User: The target is a lipopolysaccharide-assembly protein from Phycisphaerae. Its site spans helices, strands and loops, mixing hydrophobic side chains with polar and charged ones. The binder is a 64-residue minibinder with two helices.

Target sequence: MIRLSLVFSTIWFTLFSCASNPTTGYSSSSLYAKQYKSVAIPIFQNNTMNRNLEFMLTDAVVKEVQTRTPYQIIGEQYADSILIGTIKSVDLNVLSNSRTTKLVNEMLIKVVIDFEWQNLQTGRRIVGRDNFSSSALFIPSQPSSEPIEMGQFAVTQQLASDIVDQMQATW

Starting binder: SHEYPEPFYEMMERSYEALLKRYQELLREAAETGGGMSPRSYEVIPILHRTLALFEEILEKYNQ

A model of the two together, with the target as the first chain:
Amino acid sequence: MIRLSLVFSTIWFTLFSCASNPTTGYSSSSLYAKQYKSVAIPIFQNNTMNRNLEFMLTDAVVKEVQTRTPYQIIGEQYADSILIGTIKSVDLNVLSNSRTTKLVNEMLIKVVIDFEWQNLQTGRRIVGRDNFSSSALFIPSQPSSEPIEMGQFAVTQQLASDIVDQMQATW
Amino acid sequence: SHEYPEPFYEMMERSYEALLKRYQELLREAAETGGGMSPRSYEVIPILHRTLALFEEILEKYNQ
Repeated sequence: MIRLSLVFSTIWFTLFSCASNPTTGYSSSSLYAKQYKSVAIPIFQNNTMNRNLEFMLTDAVVKEVQTRTPYQIIGEQYADSILIGTIKSVDLNVLSNSRTTKLVNEMLIKVVIDFEWQNLQTGRRIVGRDNFSSSALFIPSQPSSEPIEMGQFAVTQQLASDIVDQMQATW
Repeated sequence: SHEYPEPFYEMMERSYEALLKRYQELLREAAETGGGMSPRSYEVIPILHRTLALFEEILEKYNQ
């Protein structure tokens, strides 16, 4: 009985070892989680006339990095890496309007950025994207009028998510 | 816990309701025309869906 139990354990170990190197994700995650890796996230540069958009985007990026990545956010002086970017344009397109009221029913907001994640030890790019964009909708017209702020919020949240997706793709 | 001021959530709820109505109208149009909608309408549907999903997630947390 004890000898059959030991042989059964050995067979399970080999099967688990062969089939369960599904722990490749586990092993990789454990290796990265054991290293303190850090990123500085200075406020995005804003080359547009849309004031405060850079703060909204930066806050969204910081939150997304904190929730989805193992990276510690610290000052540029001490960080292993830096995430920098520039808001290049904000494009508003009318998608529909009412012929009877002459009010805009729907608008598409598109924000275009450049961003780069850089190793601070070497100065080399880890990832960079030019003309990186996201879009959202908002409805400025009555009776469902909402300020453009909801569109800006939606697109900055989406950009932050998409930026962090690119950071995860850099293995 | 409430990450944003209550007026911000109220604005988001109104925005969500308006966007949801529009999304349902687009889906109904797609079903009625058998996919004969304009290319712009097809382009808008995933953008609108993503905006709705974002607001829905935030509003669910607010209502906990």

How should I read the comparisons?

Reply: Every structure and binding outcome here is computed, and none comes from an experiment. Each mutant carries one or more swaps in the binder and is compared with the parent, the best design so far.

User: Binder Arg50, in helix 2, rests on target Gln158 and forms a salt bridge with Asp162. How would you characterise the effect of Arg50→Ser?

Reply: Unfavourable: predicted binding suffers. Serine only grazes target Gln158, and the missing charge pair is the likely cost.

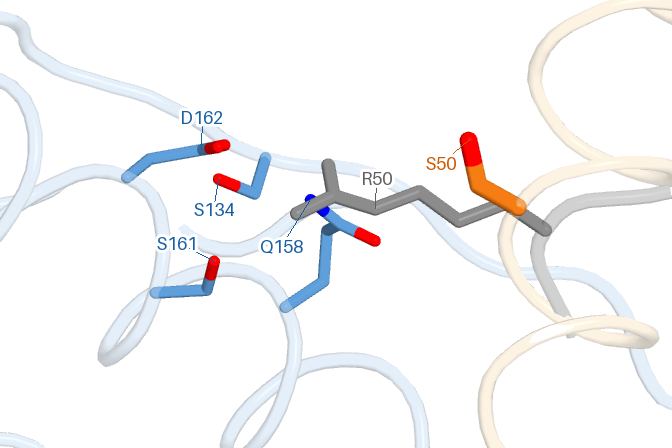
Arg50→Ser near target Gln158 and Asp162, with the old side chain gray, the new one orange and target residues blue. In every panel, a dashed line is a polar contact in that particular model; the text follows the consensus of the predictions, so the two can differ.

User: Leu54, in binder helix 2, lies against target Ala154 and Gln157. Is Leu54→Trp predicted to strengthen or weaken binding?

Reply: It is predicted to weaken it greatly. No reliable bound structure emerges, perhaps because the large indole cannot fit against the target helix.

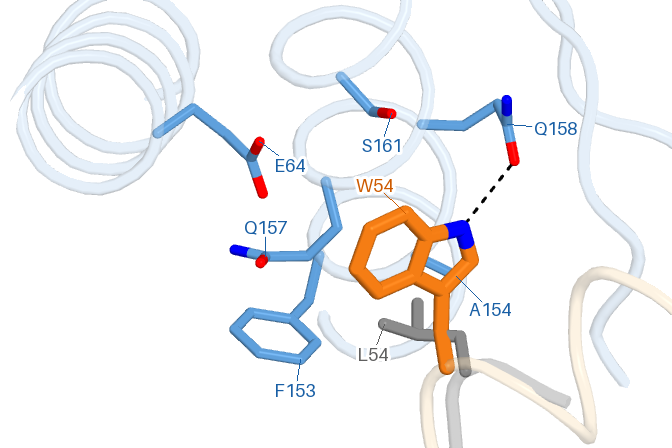
Leu54→Trp near target Phe153, Ala154 and Gln157.

User: Leu48, on the same binder helix, contacts target Leu137. What does Leu48→Ile do?

Reply: Nothing notable; predicted binding holds steady, and the parent stays. Isoleucine keeps that contact, and binder Ala18 now meets target Ile139. The two similar hydrophobic side chains seem interchangeable here.

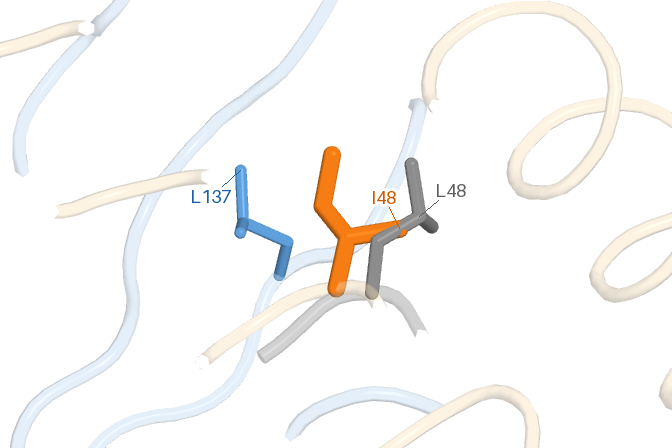
Leu48→Ile beside target Leu137.

User: Binder Ala18, in helix 1, grazes target Ile139 and Ser144. Is a mutant pairing Ala18→Ser with Leu54→Asn, at the contact with target Ala154 and Gln157, going to bind worse?

Reply: Yes, it is predicted to. Ser18 settles on target Ile139 and binder Thr51 gains a hydrogen bond to target Gln158, but Asn54 hardly reaches the surface and binder Ile47 loses target Leu137. Reduced hydrophobic packing may be responsible, though neither swap is isolated.

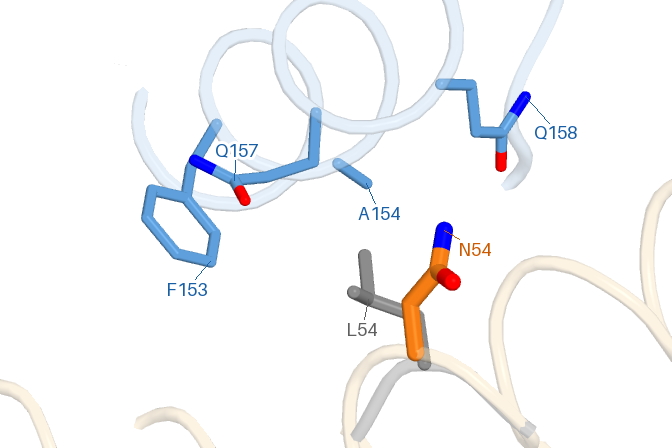
Leu54→Asn near target Ala154, Gln157 and Gln158.

User: Thr51, in binder helix 2, brushes target Ala136, Leu137, Ala154 and Gln158. Characterise the effect of Thr51→Tyr.

Reply: Strongly unfavourable for predicted binding, with no trustworthy placement of the binder. A rigid aromatic ring is probably too bulky for this space between target strand and helix.

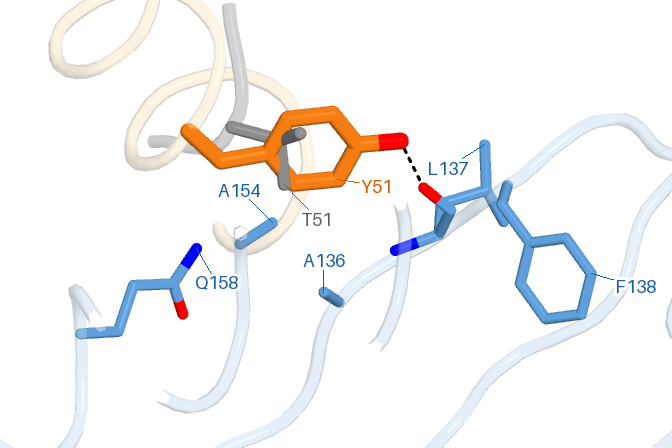
Thr51→Tyr among target Ala136, Leu137, Ala154 and Gln158.

User: Binder Arg22, in helix 1, lies against target Glu106 in a salt bridge. Should Arg22→Ile strengthen or weaken binding?

Reply: It is predicted to weaken it sharply, and the complex becomes uncertain. A short, branched hydrocarbon is presumably a poor neighbour for that carboxylate.

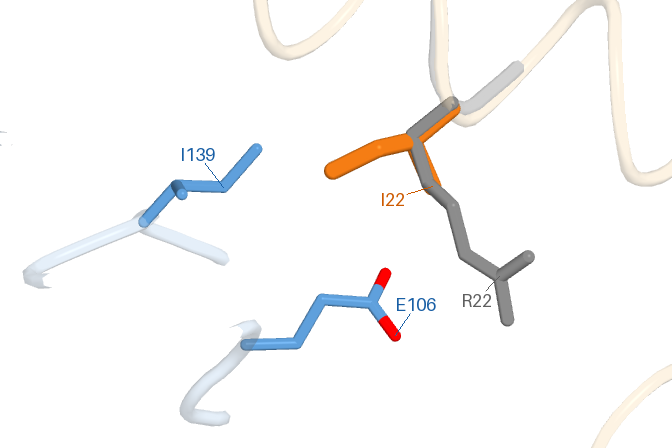
Arg22→Ile laid onto the parent's pose, near target Glu106 and Ile139.

User: Binder Leu48 covers target Leu137, and binder Leu54 meets target Ala154 and Gln157. What do Leu48→Asn and Leu54→Ala do together?

Reply: They weaken predicted binding severely. Neither new residue holds a lasting contact, and the binder shifts, parting its Arg40 from target Leu95 and its Ile47 from target Leu137. Removing both leucines probably strips away too much hydrophobic surface.

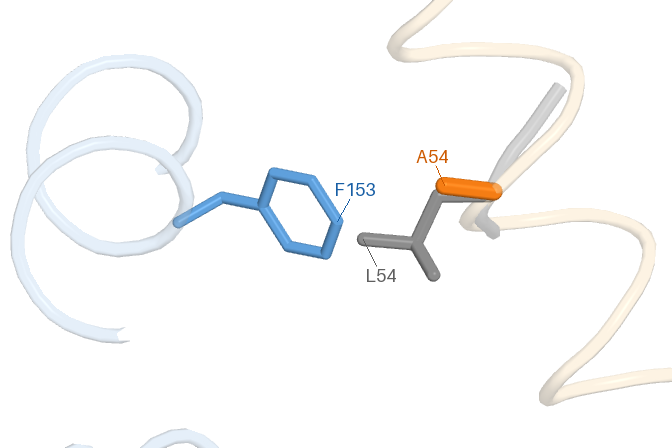
Leu54→Ala near target Phe153, with the parent laid onto the new pose.

User: Phe8, in binder helix 1, touches target Glu149, Met150 and Phe153. Is Phe8→Leu, combined with Leu48→Arg over target Leu137, going to bind worse?

Reply: No, it is predicted to bind better, and this mutant becomes the parent. Leu8 keeps only target Phe153, while Arg48 retains target Leu137 and adds a salt bridge to Glu106. Binder Arg22 gives up its own bridge there, and binder Phe55 loses target Phe153. Arginine plausibly suits a hydrophobic patch bordered by an acid, but either swap could account for the gain.

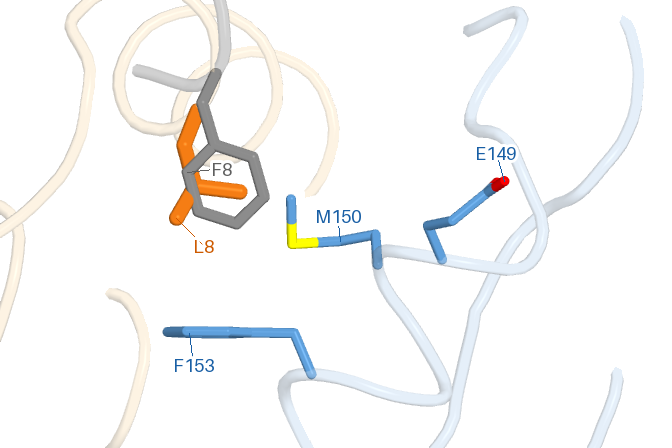
Phe8→Leu near target Glu149, Met150 and Phe153.

User: Val44, in binder helix 2, sits on target Leu95. How would you describe the effect of Val44→Phe?

Reply: Very unfavourable: predicted binding drops steeply, and no dependable arrangement is found. The ring may need more room than this contact allows.

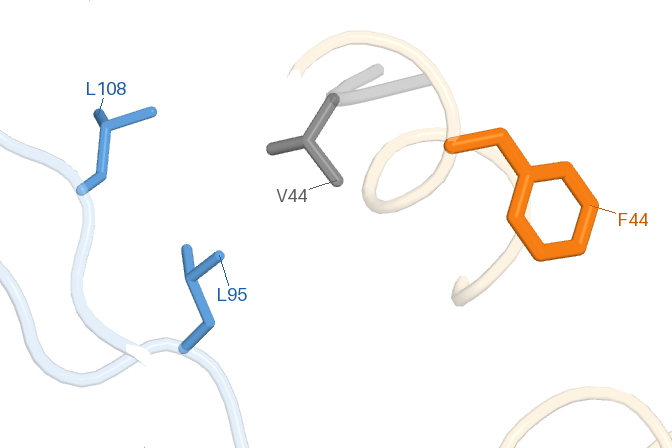
Val44→Phe laid onto the parent's pose, near target Leu95 and Leu108.

User: Tyr4, in the binder's opening loop, leans on target Phe153 and hydrogen-bonds to Gln157. Is Tyr4→Asp expected to strengthen or weaken binding?

Reply: It is expected to weaken it greatly, leaving the binder's position unresolved. Aspartate likely cannot replace the aromatic packing, and it brings charge toward a hydrophobic ring.

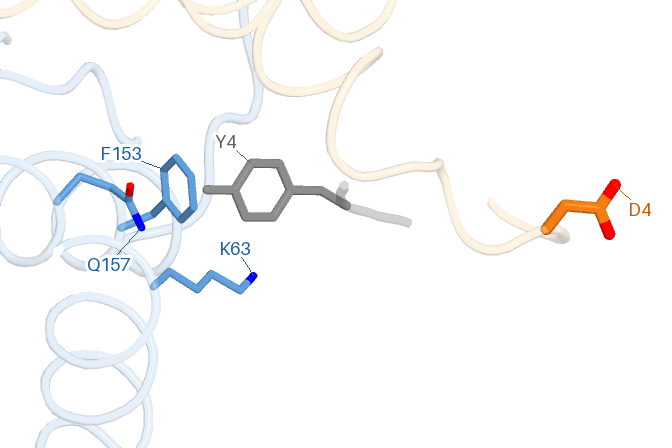
Tyr4→Asp laid onto the parent's pose, near target Lys63, Phe153 and Gln157.

User: Ser15, in binder helix 1, touches and hydrogen-bonds to target Glu146, while the binder's terminal Gln64 has no stable contact. What do Ser15→Tyr and Gln64→Asp do?

Reply: They weaken predicted binding. Tyr15 hydrogen-bonds to the backbone of target Ile139 and contacts Met150, but the binder shifts. Its Arg22, Thr51 and Phe55 gain contacts, while its Leu8, Met12 and Leu19 lose some. The bulky ring may displace helix 1, although Asp64 could also contribute.

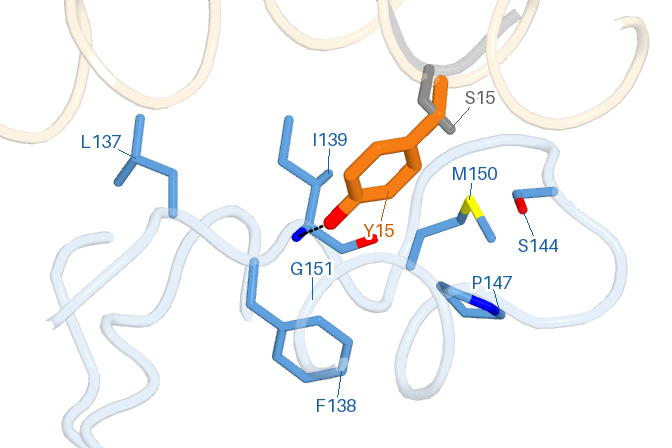
Ser15→Tyr near target Ile139 and Met150, with the parent laid onto the new pose.

User: Phe55, in binder helix 2, presses against target Met150 and Ala154. Is the Phe55→Tyr mutant going to bind worse?

Reply: Yes, it is predicted to bind far worse. The binder docks differently, with Tyr55 against target Met56 and Phe153. The original hydrophobic spot probably cannot accommodate the added hydroxyl.

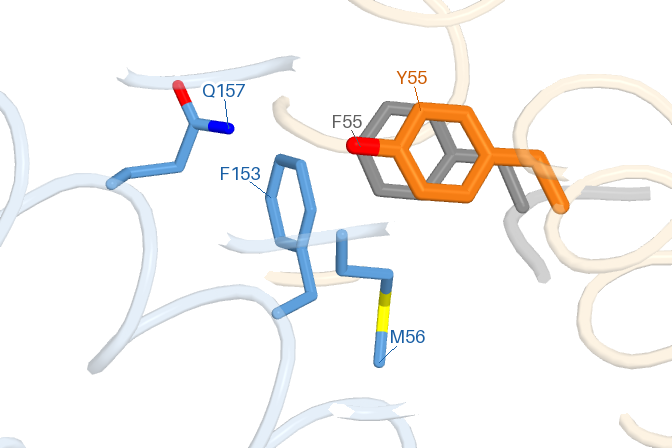
Phe55→Tyr near target Met56 and Phe153, with the parent laid onto the new pose.

User: Binder Arg48 pairs with target Glu106 and lies across Leu137. Characterise the effect of Arg48→Lys.

Reply: Unfavourable: modelled binding suffers. Lysine keeps both interactions, so they alone do not explain the drop. Binder Leu19 trades target Phe138 for Glu106, and binder Arg40 and Ile47 lose target Leu95 and Leu137, respectively. Arginine's shape may support the surrounding packing in a way charge alone cannot.

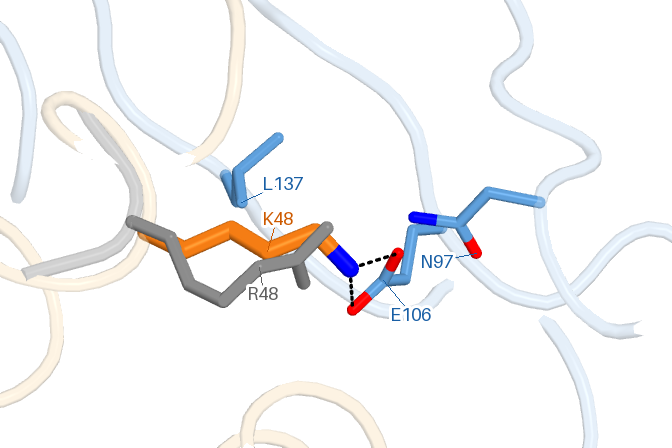
Arg48→Lys near target Glu106 and Leu137.

User: In helix 1, binder Leu8 contacts target Phe153, and binder Met11 contacts target Pro147 and Met150. Are Leu8→Asn and Met11→Val together predicted to strengthen or weaken binding?

Reply: They are predicted to weaken it drastically, and no credible complex results. Making one side chain polar and the other shorter likely uncovers this hydrophobic patch, though their shares are unknown.

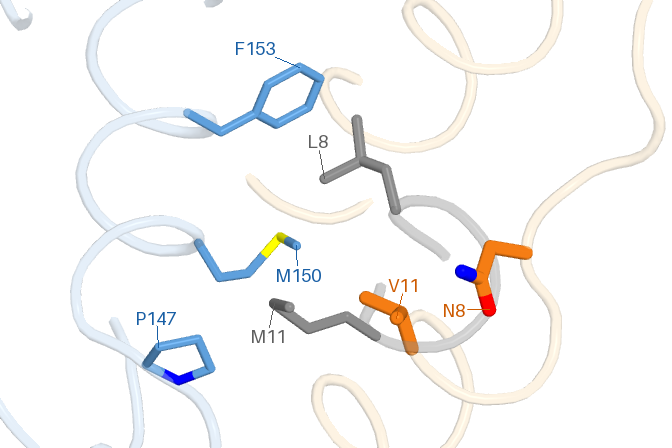
Leu8→Asn and Met11→Val laid onto the parent's pose, near target Pro147, Met150 and Phe153.

User: Binder Ser15 hydrogen-bonds to target Glu146, and binder Glu29, farther along helix 1, just brushes target Arg99. What do Ser15→Lys and Glu29→Tyr do?

Reply: They weaken predicted binding sharply, and the binder cannot be placed with any certainty. Although its charge complements target Glu146, lysine may be too long for the space serine occupies. That would fit the result with tyrosine at 15, but neither mutant changes this position alone.

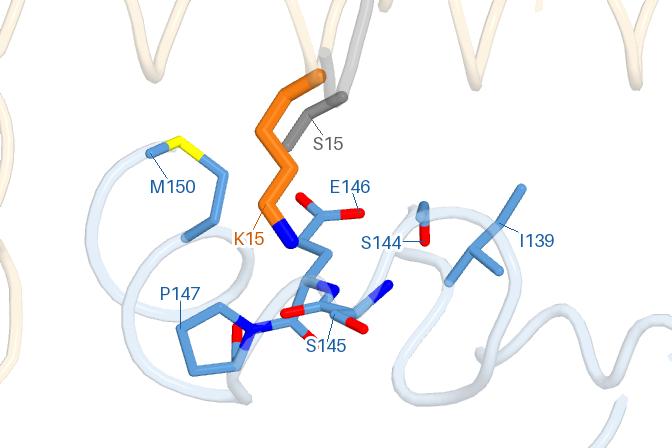
Ser15→Lys laid onto the parent's pose, near target Ile139, Glu146 and Met150.

User: Met12, also in binder helix 1, touches target Met150 and Phe153. Is the Met12→Leu mutant going to bind worse?

Reply: No, about equally in the prediction, so the parent keeps methionine. Leucine reaches the same partners, suggesting that a hydrophobic side chain of similar size is enough.

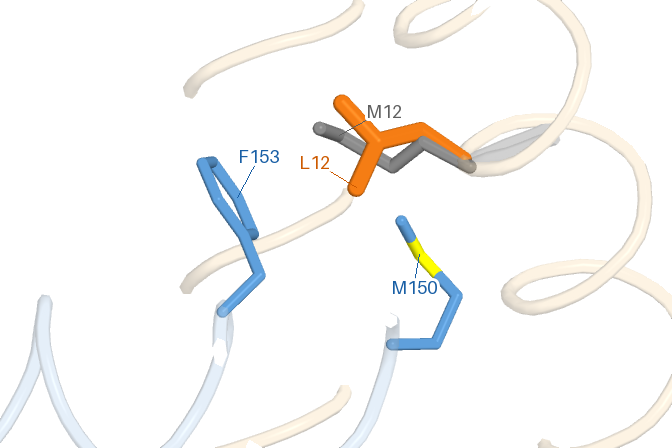
Met12→Leu beside target Met150 and Phe153.

User: In the current parent, Thr51 hydrogen-bonds to the backbone of target Leu137. How would you characterise Thr51→Gln?

Reply: Favourable: predicted binding improves, making this mutant the parent. Gln51 keeps the backbone bond and fits against target Ala136, Leu137 and Ala154. Elsewhere, binder Ser15 and Val44 gain contacts, while binder Leu19, Ile47 and Leu54 lose some. Flexible, uncharged glutamine seems to fill space that threonine leaves open, without tyrosine's bulk.

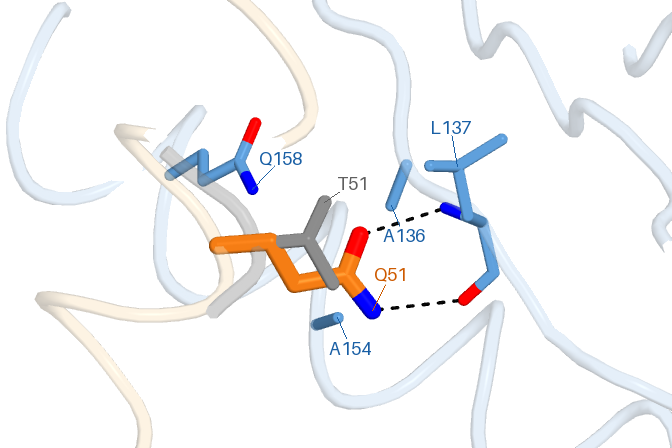
Thr51→Gln among target Ala136, Leu137 and Ala154.

User: Arg40, in binder helix 2, rests on target Leu95, and binder Gln51 has the contacts just described. Should Arg40→Gln with Gln51→Glu strengthen or weaken binding?

Reply: The pair is predicted to weaken it greatly, with no reliable docking. Glutamate may bury a charge while losing the amide's hydrogen-bond donor, but the swap at 40 could matter too.

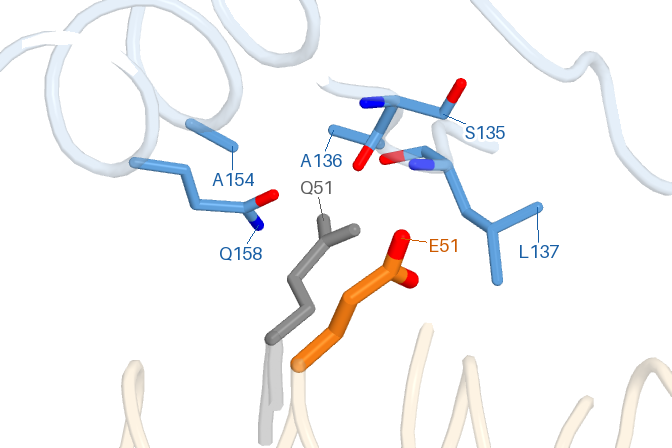
Gln51→Glu laid onto the parent's pose, near target Ala136, Leu137 and Ala154.

User: Binder Arg48 bridges to target Glu106, binder Gln51 bonds to the target backbone, and both touch target Leu137. What do Arg48→Phe and Gln51→Met do?

Reply: They weaken predicted binding severely, and the bound arrangement is uncertain. The new side chains presumably sacrifice both polar interactions, though the damage cannot be assigned to either alone.

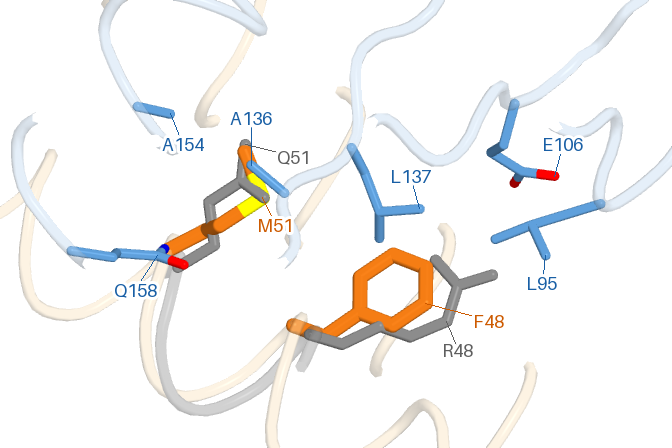
Arg48→Phe and Gln51→Met near target Glu106, Leu137 and Ala154.

User: Which design comes out best, and what does this target want from a binder?

Reply: The best carries Phe8→Leu, Leu48→Arg and Thr51→Gln. It is predicted to bind far better than the start, with a confidently modelled interface.

Final binder: SHEYPEPLYEMMERSYEALLKRYQELLREAAETGGGMSPRSYEVIPIRHRQLALFEEILEKYNQ

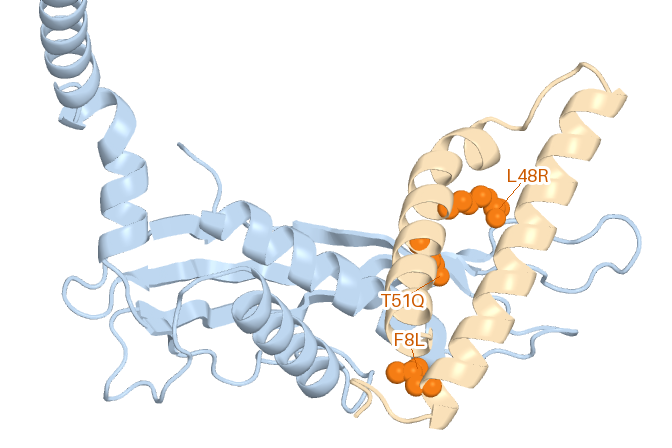
The whole final complex, with the target pale blue, the binder pale orange and side chains that differ from the start as orange spheres.

The predictions favor hydrophobic cover over target Met150, Phe153 and Ala154, supplied by binder Tyr4, Leu8, Met11, Met12, Phe55 and Ile58, with binder Leu54 alongside on target Gln157. Leucine also serves at binder position 12. Binder Leu19, Arg40, Val44 and Ile47 extend the packing across the target's strands and loops.

Around this core, they favor specific polar partners: binder Arg48 and Arg22 by target Glu106, binder Arg50 by target Asp162, a small serine at binder position 15 by target Glu146, and glutamine at binder position 51 for the backbone of target Leu137.

They argue against large aromatic rings at binder positions 44, 51 and 54, a hydroxyl on the ring at 55, aspartate at 4, and removing the arginines at 22 or 50. Even lysine in place of arginine at 48 lowers predicted binding. Paired swaps also suggest, less firmly, avoiding small or polar replacements at 8 and 54, long or bulky ones at 15, and a negative charge at 51.